# Substitutions in an antibody Fv against a Xanthomonas antitoxin

The target was the Xanthomonas antitoxin Xre/MbcA/ParS-like toxin-binding domain-containing protein.

Target sequence, possibly a single domain: MPSHPVPAPGQDAAILQLAGLLVPSQEATRWFHHDPIHELGGWTAAQLSRMQRQTQVIAFLQAVLRGERD

Starting Fv, with heavy chain (HC) and light chain (LC) each numbered sequentially: VH: EVQLVQSGAEVKKPGESLKISCKGSGYDSDNSMFGWVRQMPGKGLEWMGDILPGRSYITYSEKFKVQVTISADKSISTAYLQWSSLKASDTAMYYCARRNIWRLRGSPTYSYYWGQGTLVTVSS VL: DIVMTQTPLSLSVTPGQPASISCRSSQSLLGSNGKSSLHWYLQKPGQSPQLLIYKASNRFSGVPDRFSGSGSGTDFTLKISRVEAEDVGVYYCSQHREYPFTFGQGTKVEIK

Structure prediction before any mutation:
């Protein structure tokens, strides 16, 4: 049977660090769990992490810091 | 209305220090990324670096990283560009530019505004 | 670094005629949001640059509708449907897809 990928907690920490540049840490945590990211299919960062798509969340936040969100 | 007002023109000698400023108004200071752009006489535009005021987030072009210091004072909505020792080759127009960054909620309106420029002349 | 190449570098236009400027990037500018991080600016003589078009095709506030942008990925075009005297200056494209941000060389537009 296929093994499940091991979660990458360091990538979740990187997501929260980047989000923490934009909002206070408590708000970053709330955003991580509750706020849909419409550019990434309307999933939250937590949902994307469970899907092993943390790299897409990191790239999204880096784009936000570059001012590339419409 | 967003305004970016830069400090006045400077005439300096090689080896002198200089700090020029860019003061912004008409926007939410918490979500403002300031950048610096150089235009050498008769030449095009070169991005120097960005700063998010009040945060430990500064990005430099490698070309300028060791030549200038970018800083900001969020309490007065001001970004700075600084040289410790000017060279004649630093003679140029320096623009600041401000863009809105997205908050983690919502979709902010795209904005990108430029200051009037600060002419820096460095001559023997 | 992403290299931005503009053509032509100089353009002399009869008033009322169209103009077209090309910008090509050395790498794709397409972001995770499905839009290209390509922006156009005009620097009129003696003035600071001003934003014309953002994200390849969106006119910035106050920009006349004779300006339009198109393209995606690596190939982009700025069009002026009818050039007016106030449109003279140097047009730049820039990419904000990755640091360092880079500009094209500029296209000088003048009236003949």
């Amino acid at each position: 049977m296929p093994s499940h990928p091991v979660p990458a907690p360091g990538q979740d920490a990187a997501i929260l660090q980047l989000a923490g540049l934009l909002v206070p840490s408590q708000e970053a945590t709330r955003w991580f769990h509750h706020d849909p990211i419409h550019e990434l299919g309307g999933w939250t960062a937590a949902q994307l992490s469970r899907m092993q798509r943390q790299t897409q969340v990191i790239a999204f936040l880096q784009a936000v810091l570059r001012g590339e969100r419409d | 209305e967003v305004q970016l007002v830069q400090s006045g023109a400077e005439v300096k000698k090689p080896g002198e220090s200089l700090k020029i400023s860019c003061k912004g108004s008409g926007y939410d200071s918490d979500n403002s990324m300031f950048g610096w752009v150089r235009q050498m006489p008769g030449k095009g535009l070169e991005w120097m670096g960005d700063i998010l005021p009040g945060r430990s987030y500064i990005t430099y072009s490698e070309k300028f990283k060791v030549q200038v210091t970018i800083s900001a004072d969020k309490s007065i909505s001001t970004a700075y560009l600084q040289w410790s020792s000017l060279k004649a080759s630093d003679t140029a127009m320096y623009y600041c530019a401000r863009r809105n960054i997205w908050r983690l909620r919502g979709s902010p309106t795209y904005s990108y505004y430029w200051g009037q420029g600060t002419l820096v002349t460095v001559s023997s | 670094d992403i290299v931005m190449t503009q053509t032509p570098l100089s353009l002399s236009v009869t008033p009322g005629q169209p103009a077209s400027i090309s910008c090509r990037s050395s790498q794709s500018l397409l972001g995770s949001n499905g839009k290209s991080s390509l922006h156009w600016y005009l620097q009129k003589p003696g003035q600071s640059p001003q934003l014309l078009i953002y994200k390849a095709s969106n006119r910035f506030s106050g920009v006349p509708d004779r300006f339009s942008g198109s393209g995606s990925g690596t190939d982009f075009t700025l069009k002026i449907s009818r050039v007016e005297a106030e449109d003279v200056g140097v047009y730049y494209c820039s990419q904000h897809r990755e640091y360092p941000f880079t500009f094209g060389q500029g296209t000088k537009v003048e009236i003949k």

All structures and binding outcomes were predicted from modelled interfaces rather than measured.

## Design 1

With serine in place of HC Arg99 in CDR-H3, the modelled interaction got weaker. The arginine had hydrogen-bonded to the backbone of target Leu65 and Arg66 and lain against Arg66. Serine was probably too short to reach this helix end, although the variant gave no reliable pose to inspect.

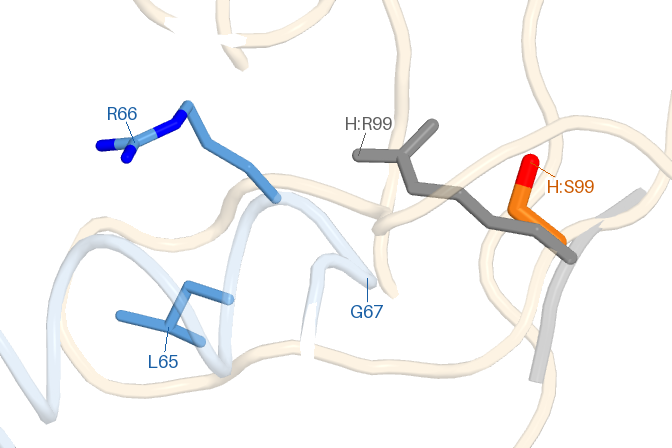
Serine (orange) in place of HC Arg99 (gray), overlaid on the parent's pose, with target Leu65, Arg66 and Gly67 (blue). The close-ups each come from a single predicted structure, whose polar contacts are dashed; the discussion ignores those that don't recur across predictions.

## Design 2

Tyrosine in place of HC Arg105 in CDR-H3 left the modelled interaction about the same. Salt bridges to target Glu27 and Asp35 gave way to a hydrogen bond with Asp35 and packing against Val23, Glu27 and Trp31. Aromatic packing apparently made up for the lost charge pairing. The parent was kept.

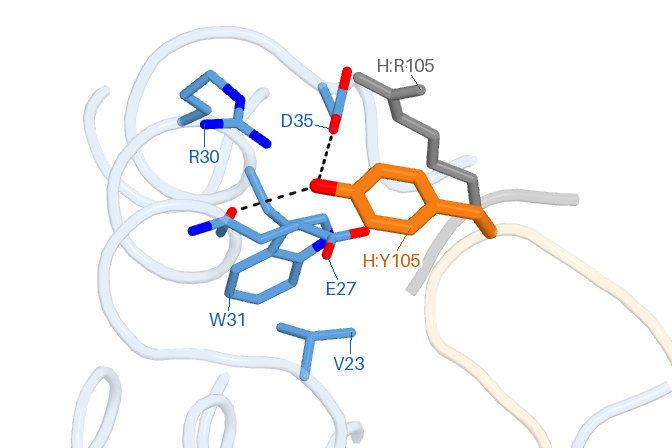
Tyrosine in place of HC Arg105, with target Val23, Glu27, Trp31 and Asp35.

## Design 3

This design put tyrosine in place of HC Arg99, histidine in place of HC Ser107 and leucine in place of LC Lys55, and the modelled interaction weakened. In the parent, HC Arg99 and LC Lys55 (CDR-L2) had hydrogen-bonded to target backbone, while HC Ser107 only grazed target Asp70. Leucine's side chain could not donate the lysine's bond to target Glu68, but no trustworthy pose emerged and the cause was not isolated.

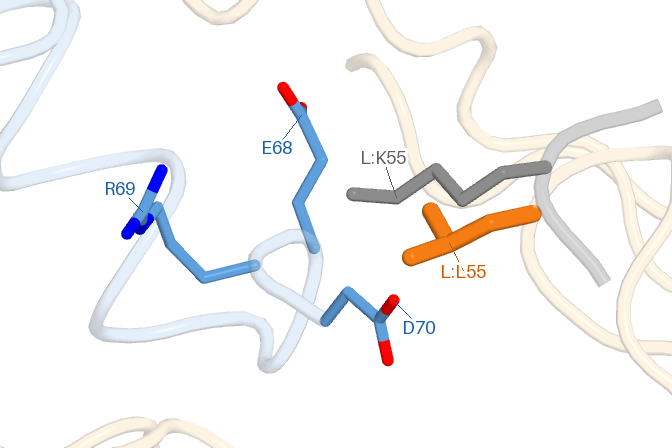
Leucine in place of LC Lys55, with target Glu68, Arg69 and Asp70.

## Design 4

With isoleucine in place of LC Ser32, arginine in place of LC Lys35 and aspartate in place of LC Phe101, the modelled interaction hardly changed. In CDR-L1, the isoleucine met target Glu39, Phe60 and Ala63, and the arginine preserved a salt bridge to target Asp70. In CDR-L3, packing against target Arg66 became a salt bridge. Hydrogen bonds lost elsewhere, to target Arg66 and Glu68, may have offset these gains, and the parent stayed.

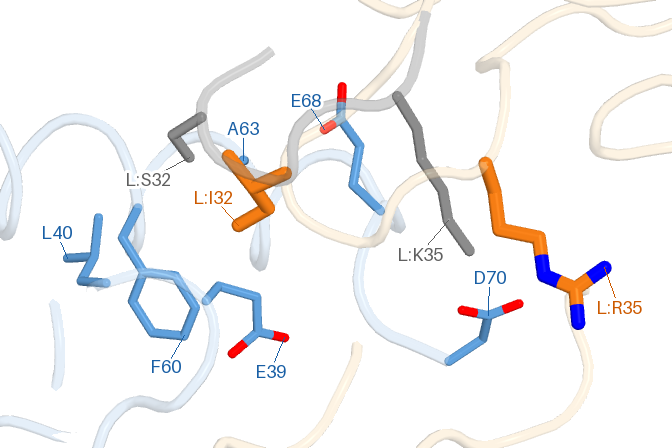
Isoleucine in place of LC Ser32 and arginine in place of LC Lys35, with target Glu39, Phe60, Ala63 and Asp70.

## Design 5

Glutamine in place of HC Arg99 kept the modelled interaction roughly level and was not carried forward. It retained the hydrogen bond to the backbone of target Arg66, though not the one to Leu65. Taken with the serine result, this suggested that a flexible donor with enough reach mattered more here than positive charge.

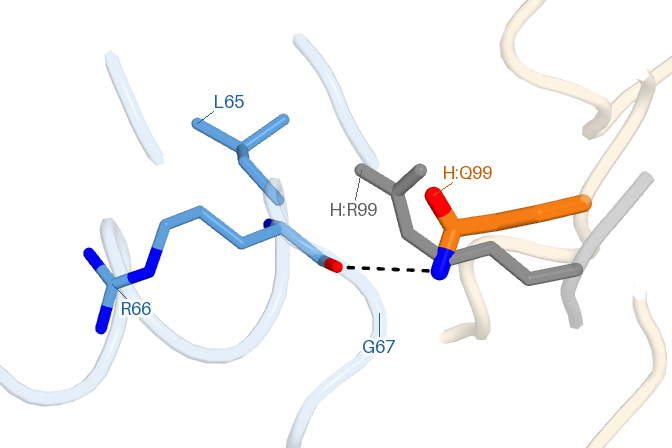
Glutamine in place of HC Arg99, with target Leu65, Arg66 and Gly67.

## Design 6

Leucine in place of HC Tyr57, tryptophan in place of HC Ile101 and glutamate in place of LC Arg97 together weakened the modelled interaction. Between them, the old HC residues had covered target Leu21, Leu22 and Leu65, while LC Arg97 had bonded through its backbone to target Arg66 despite their like charges. Tryptophan may have crowded the leucine patch, but the pose was uncertain and any of the substitutions could have been responsible.

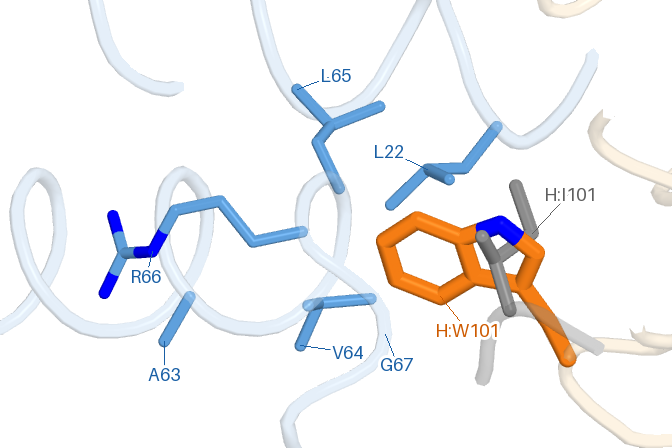
Tryptophan in place of HC Ile101, overlaid on the parent's pose, with target Leu22, Val64 and Leu65.

## Design 7

With isoleucine in place of HC Arg55, valine in place of HC Leu104 and aspartate in place of LC Lys55, the modelled interaction got weaker. The arginine and lysine had hydrogen-bonded to the backbone of target Leu21 and Glu68, respectively, and the leucine had nestled against target Leu22, Val23 and Trp31. The variant could not be placed reliably. Lost donors, shorter hydrophobic reach and an acid facing the target's acidic tail were all plausible causes.

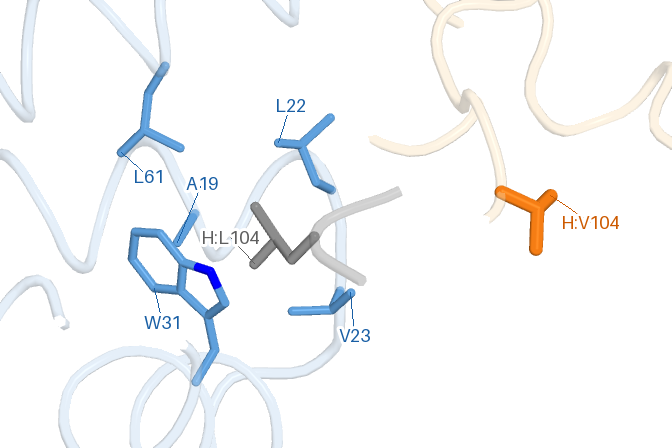
Valine in place of HC Leu104, overlaid on the parent's pose, with target Leu22, Val23 and Trp31.

## Design 8

Alanine in place of LC Ser37 in CDR-L1 made little difference to the modelled interaction, so the parent remained. Removing the hydroxyl cost a hydrogen bond to target Glu68, and those from LC His39 and His96 also disappeared. LC Arg97 formed a salt bridge with that glutamate instead, which suggested that it could change partners at little cost.

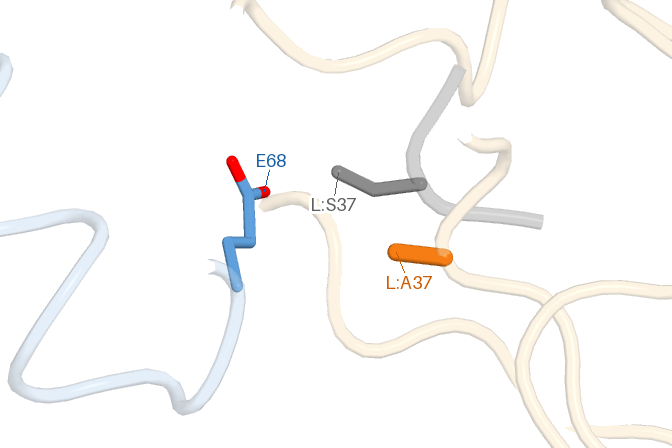
Alanine in place of LC Ser37, with target Glu68.

## Design 9

With tyrosine in place of LC Glu98 in CDR-L3, the modelled interaction held about steady. Both side chains only brushed target Arg66, so the ring seemingly found little to cover. Target Glu68 again traded the LC histidines for LC Arg97. The substitution was dropped.

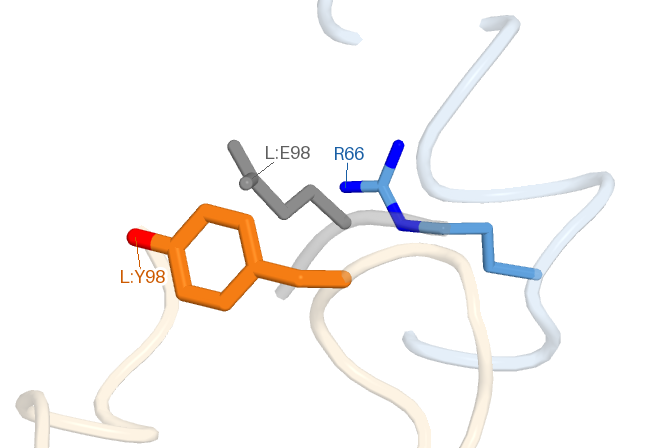
Tyrosine in place of LC Glu98, with target Arg66.

## Design 10

Arginine in place of HC Pro108 in CDR-H3 left the modelled interaction essentially unchanged and was not kept. Proline had made glancing contact with target Arg69 and Asp70. Despite its complementary charge, arginine merely skimmed Asp70 and formed no salt bridge.

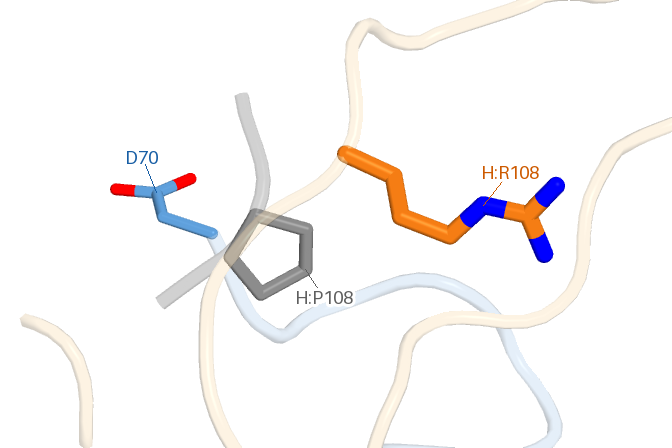
Arginine in place of HC Pro108, with target Asp70.

## Design 11

Glutamine in place of LC Tyr99 in CDR-L3 gave a modelled interaction similar to the parent's. The ring's packing against target Arg66 was largely lost, as were hydrogen bonds from LC Ser37, His39 and His96. New packing and a salt bridge between LC Arg97 and target Glu68 may have compensated. The starting Fv remained the parent.

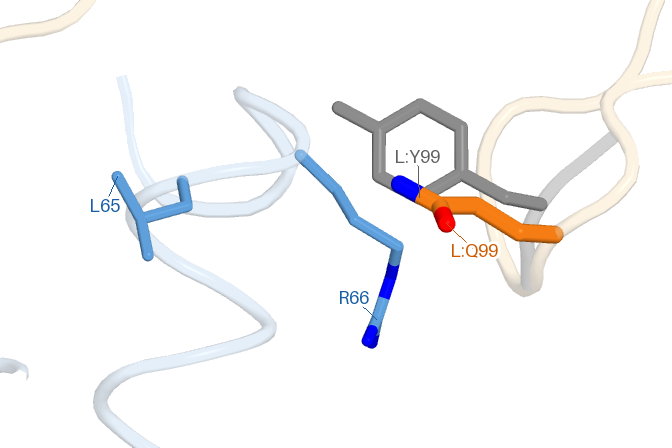
Glutamine in place of LC Tyr99, with target Leu65 and Arg66.

## Design 12

With aspartate in place of HC Pro108, the modelled interaction got stronger, and this design became the parent. Proline had grazed the target's tail, whereas aspartate made no lasting contact. Elsewhere, HC Leu52 met target Leu21 and LC Lys55 bonded to the backbone of target Gly67, but other LC contacts were lost. The contacts did not clearly explain the gain; a change in loop shape was one possibility.

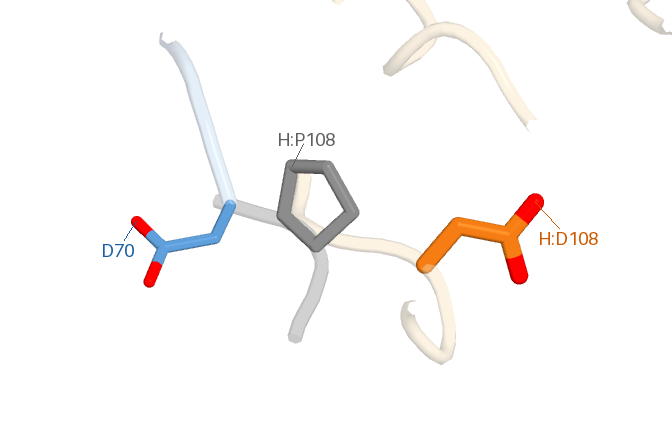
Aspartate in place of HC Pro108, with target Asp70.

## Design 13

Methionine in place of HC Arg55, arginine in place of LC Ser32 and lysine in place of LC Ser37 made the modelled interaction much weaker. In the parent, HC Arg55 had bonded to the backbone of target Leu21, LC Ser32 had rested against target Glu39, and LC Ser37 had lightly touched target Glu68. No dependable pose resulted. Methionine lacked a side-chain donor, and the long CDR-L1 side chains may not have fitted, even beside acidic residues.

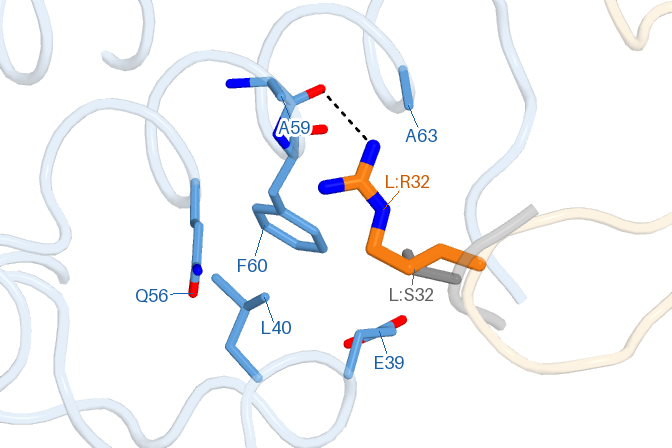
Arginine in place of LC Ser32, with target Glu39, Leu40, Phe60 and Ala63.

## Design 14

Lysine in place of HC Arg55 in CDR-H2 strengthened the modelled interaction and was carried forward. Packing against target Leu21 persisted, while the hydrogen bond moved from the backbone of Leu21 to that of Gly20. Lysine kept the charge and aliphatic stem, and its smaller tip perhaps suited this helix end better.

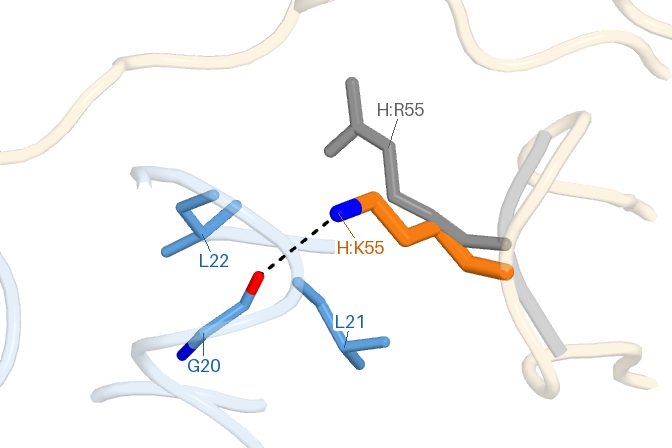
Lysine in place of HC Arg55, with target Gly20, Leu21 and Leu22.

## Design 15

CDR-H3 received valine in place of HC Ile101, arginine in place of HC Ser107 and glycine in place of HC Asp108, and the modelled interaction grew stronger. Valine kept isoleucine's hydrophobic contacts with target Leu22 and Leu65 and added Val64. The arginine and glycine only brushed target Asp70. A smaller side chain and a more flexible loop may have allowed a closer fit, but the contributions were not separated. All three entered the parent.

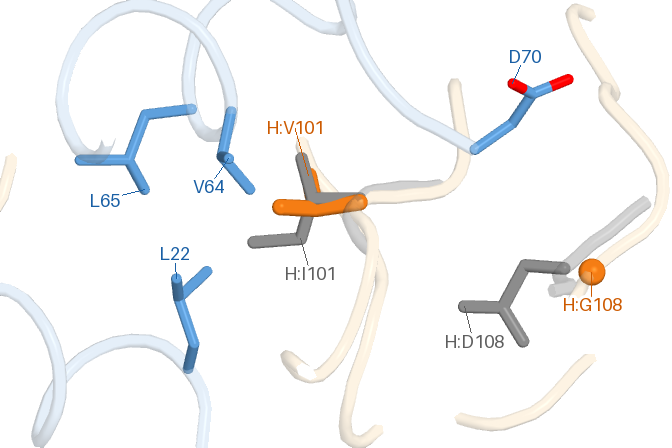
Valine in place of HC Ile101 and glycine in place of HC Asp108, with target Leu22, Val64, Leu65 and Asp70.

## Design 16

With serine in place of HC Trp102, arginine in place of HC Tyr110 and glutamate in place of HC Tyr112, all in CDR-H3, the modelled interaction got stronger, giving a new parent. Tryptophan had lain across target Phe60, Val64, Arg69 and Asp70. Serine tucked against Val64, Gly67 and Arg69, paired backbone to backbone with Val64, and hydrogen-bonded to the main chain of Gly67, Glu68 and Arg69.

Where tyrosine had scarcely made contact, HC Arg110 bonded to the backbone of target Gly67 and formed a salt bridge with Glu68. HC position 112 had no stable contact before or after. The backbones of HC Arg103 and Leu104 also engaged target Arg69, although bonds to target Gly20 and Leu65 were lost. Removing the bulky indole may have let the loop lie along the target's tail, but the gain belonged to the set as a whole.

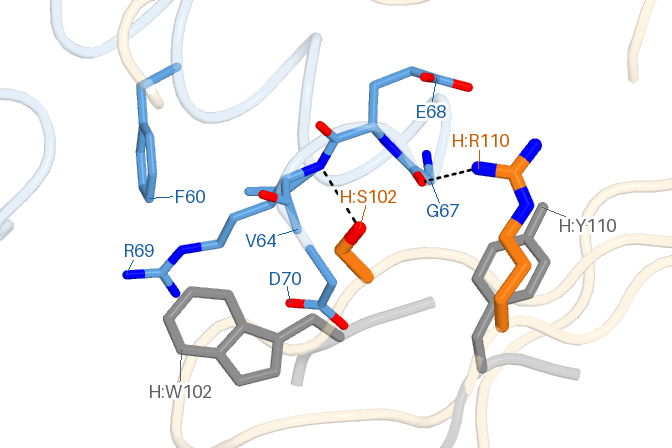
Serine in place of HC Trp102 and arginine in place of HC Tyr110, with target Val64, Gly67, Glu68 and Arg69.

## Design 17

Arginine in place of HC Ser102, isoleucine in place of HC Leu104 and leucine in place of LC Ser37 weakened the modelled interaction sharply. Arginine lost serine's bonds to the backbone of target Gly67 and Glu68, and leucine touched Glu68 without hydrogen-bonding to it. Isoleucine stayed on the hydrophobic patch, exchanging target Ala19 for Val64. HC Gly108 and LC Asn33 also lost bonds to the target's tail. Disruption of this network probably outweighed a new salt bridge from LC Lys55 to target Asp70, though no single substitution could be blamed.

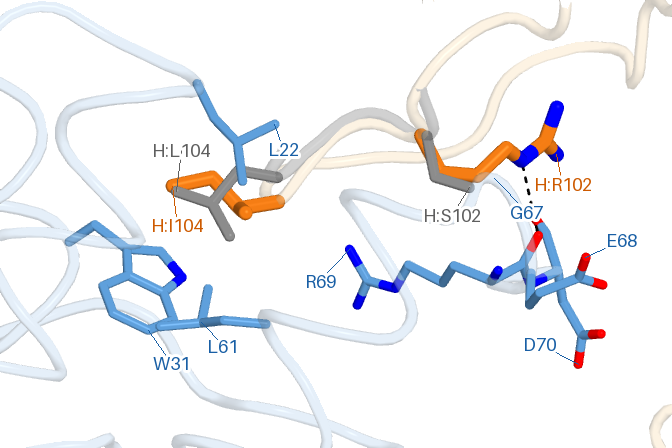
Isoleucine in place of HC Leu104 and arginine in place of HC Ser102, with target Leu22, Trp31, Gly67 and Glu68.

## The best design and what the predictions favored

Design 16 was the best overall, with a confidently modelled interface and a predicted interaction far stronger than at the start. It carried HC Lys55, Val101, Ser102, Arg107, Gly108, Arg110 and Glu112, with the LC unchanged.

Final sequence: VH: EVQLVQSGAEVKKPGESLKISCKGSGYDSDNSMFGWVRQMPGKGLEWMGDILPGKSYITYSEKFKVQVTISADKSISTAYLQWSSLKASDTAMYYCARRNVSRLRGRGTRSEYWGQGTLVTVSS VL: DIVMTQTPLSLSVTPGQPASISCRSSQSLLGSNGKSSLHWYLQKPGQSPQLLIYKASNRFSGVPDRFSGSGSGTDFTLKISRVEAEDVGVYYCSQHREYPFTFGQGTKVEIK

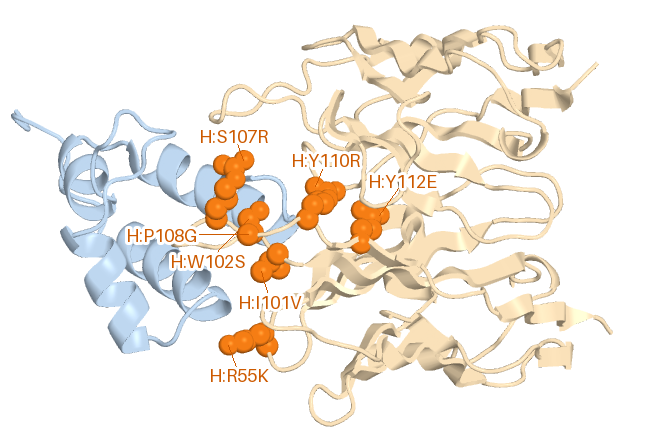
The final complex, with the target pale blue, the binder pale orange and side chains that differ from the start as orange spheres.

The predictions favored nonpolar cover for target Leu21, Leu22, Val23, Trp31 and Leu65, supplied by aromatic HC Tyr57, aliphatic HC Val101 and Leu104, and the stem of HC Lys55. Nearby, HC position 105 accepted either arginine or tyrosine against target Glu27 and Asp35.

Along target Val64 to Asp70, they favored hydrogen bonds to exposed backbone, with a small polar residue at HC 102, a long donor at HC 99 and basic side chains at HC 110 and LC 55. At HC 108, aspartate did better than proline, and glycine later served as part of a combination.

The clearest thing to avoid was shortening HC 99 to serine. Bulky residues at HC 101, HC 102 or LC 37, and loss of the donor at position 55 of either chain, also accompanied weaker predicted binding, though only in combined substitutions. New salt bridges brought no predicted gain when they came at the cost of the hydrogen-bond network around the target's tail.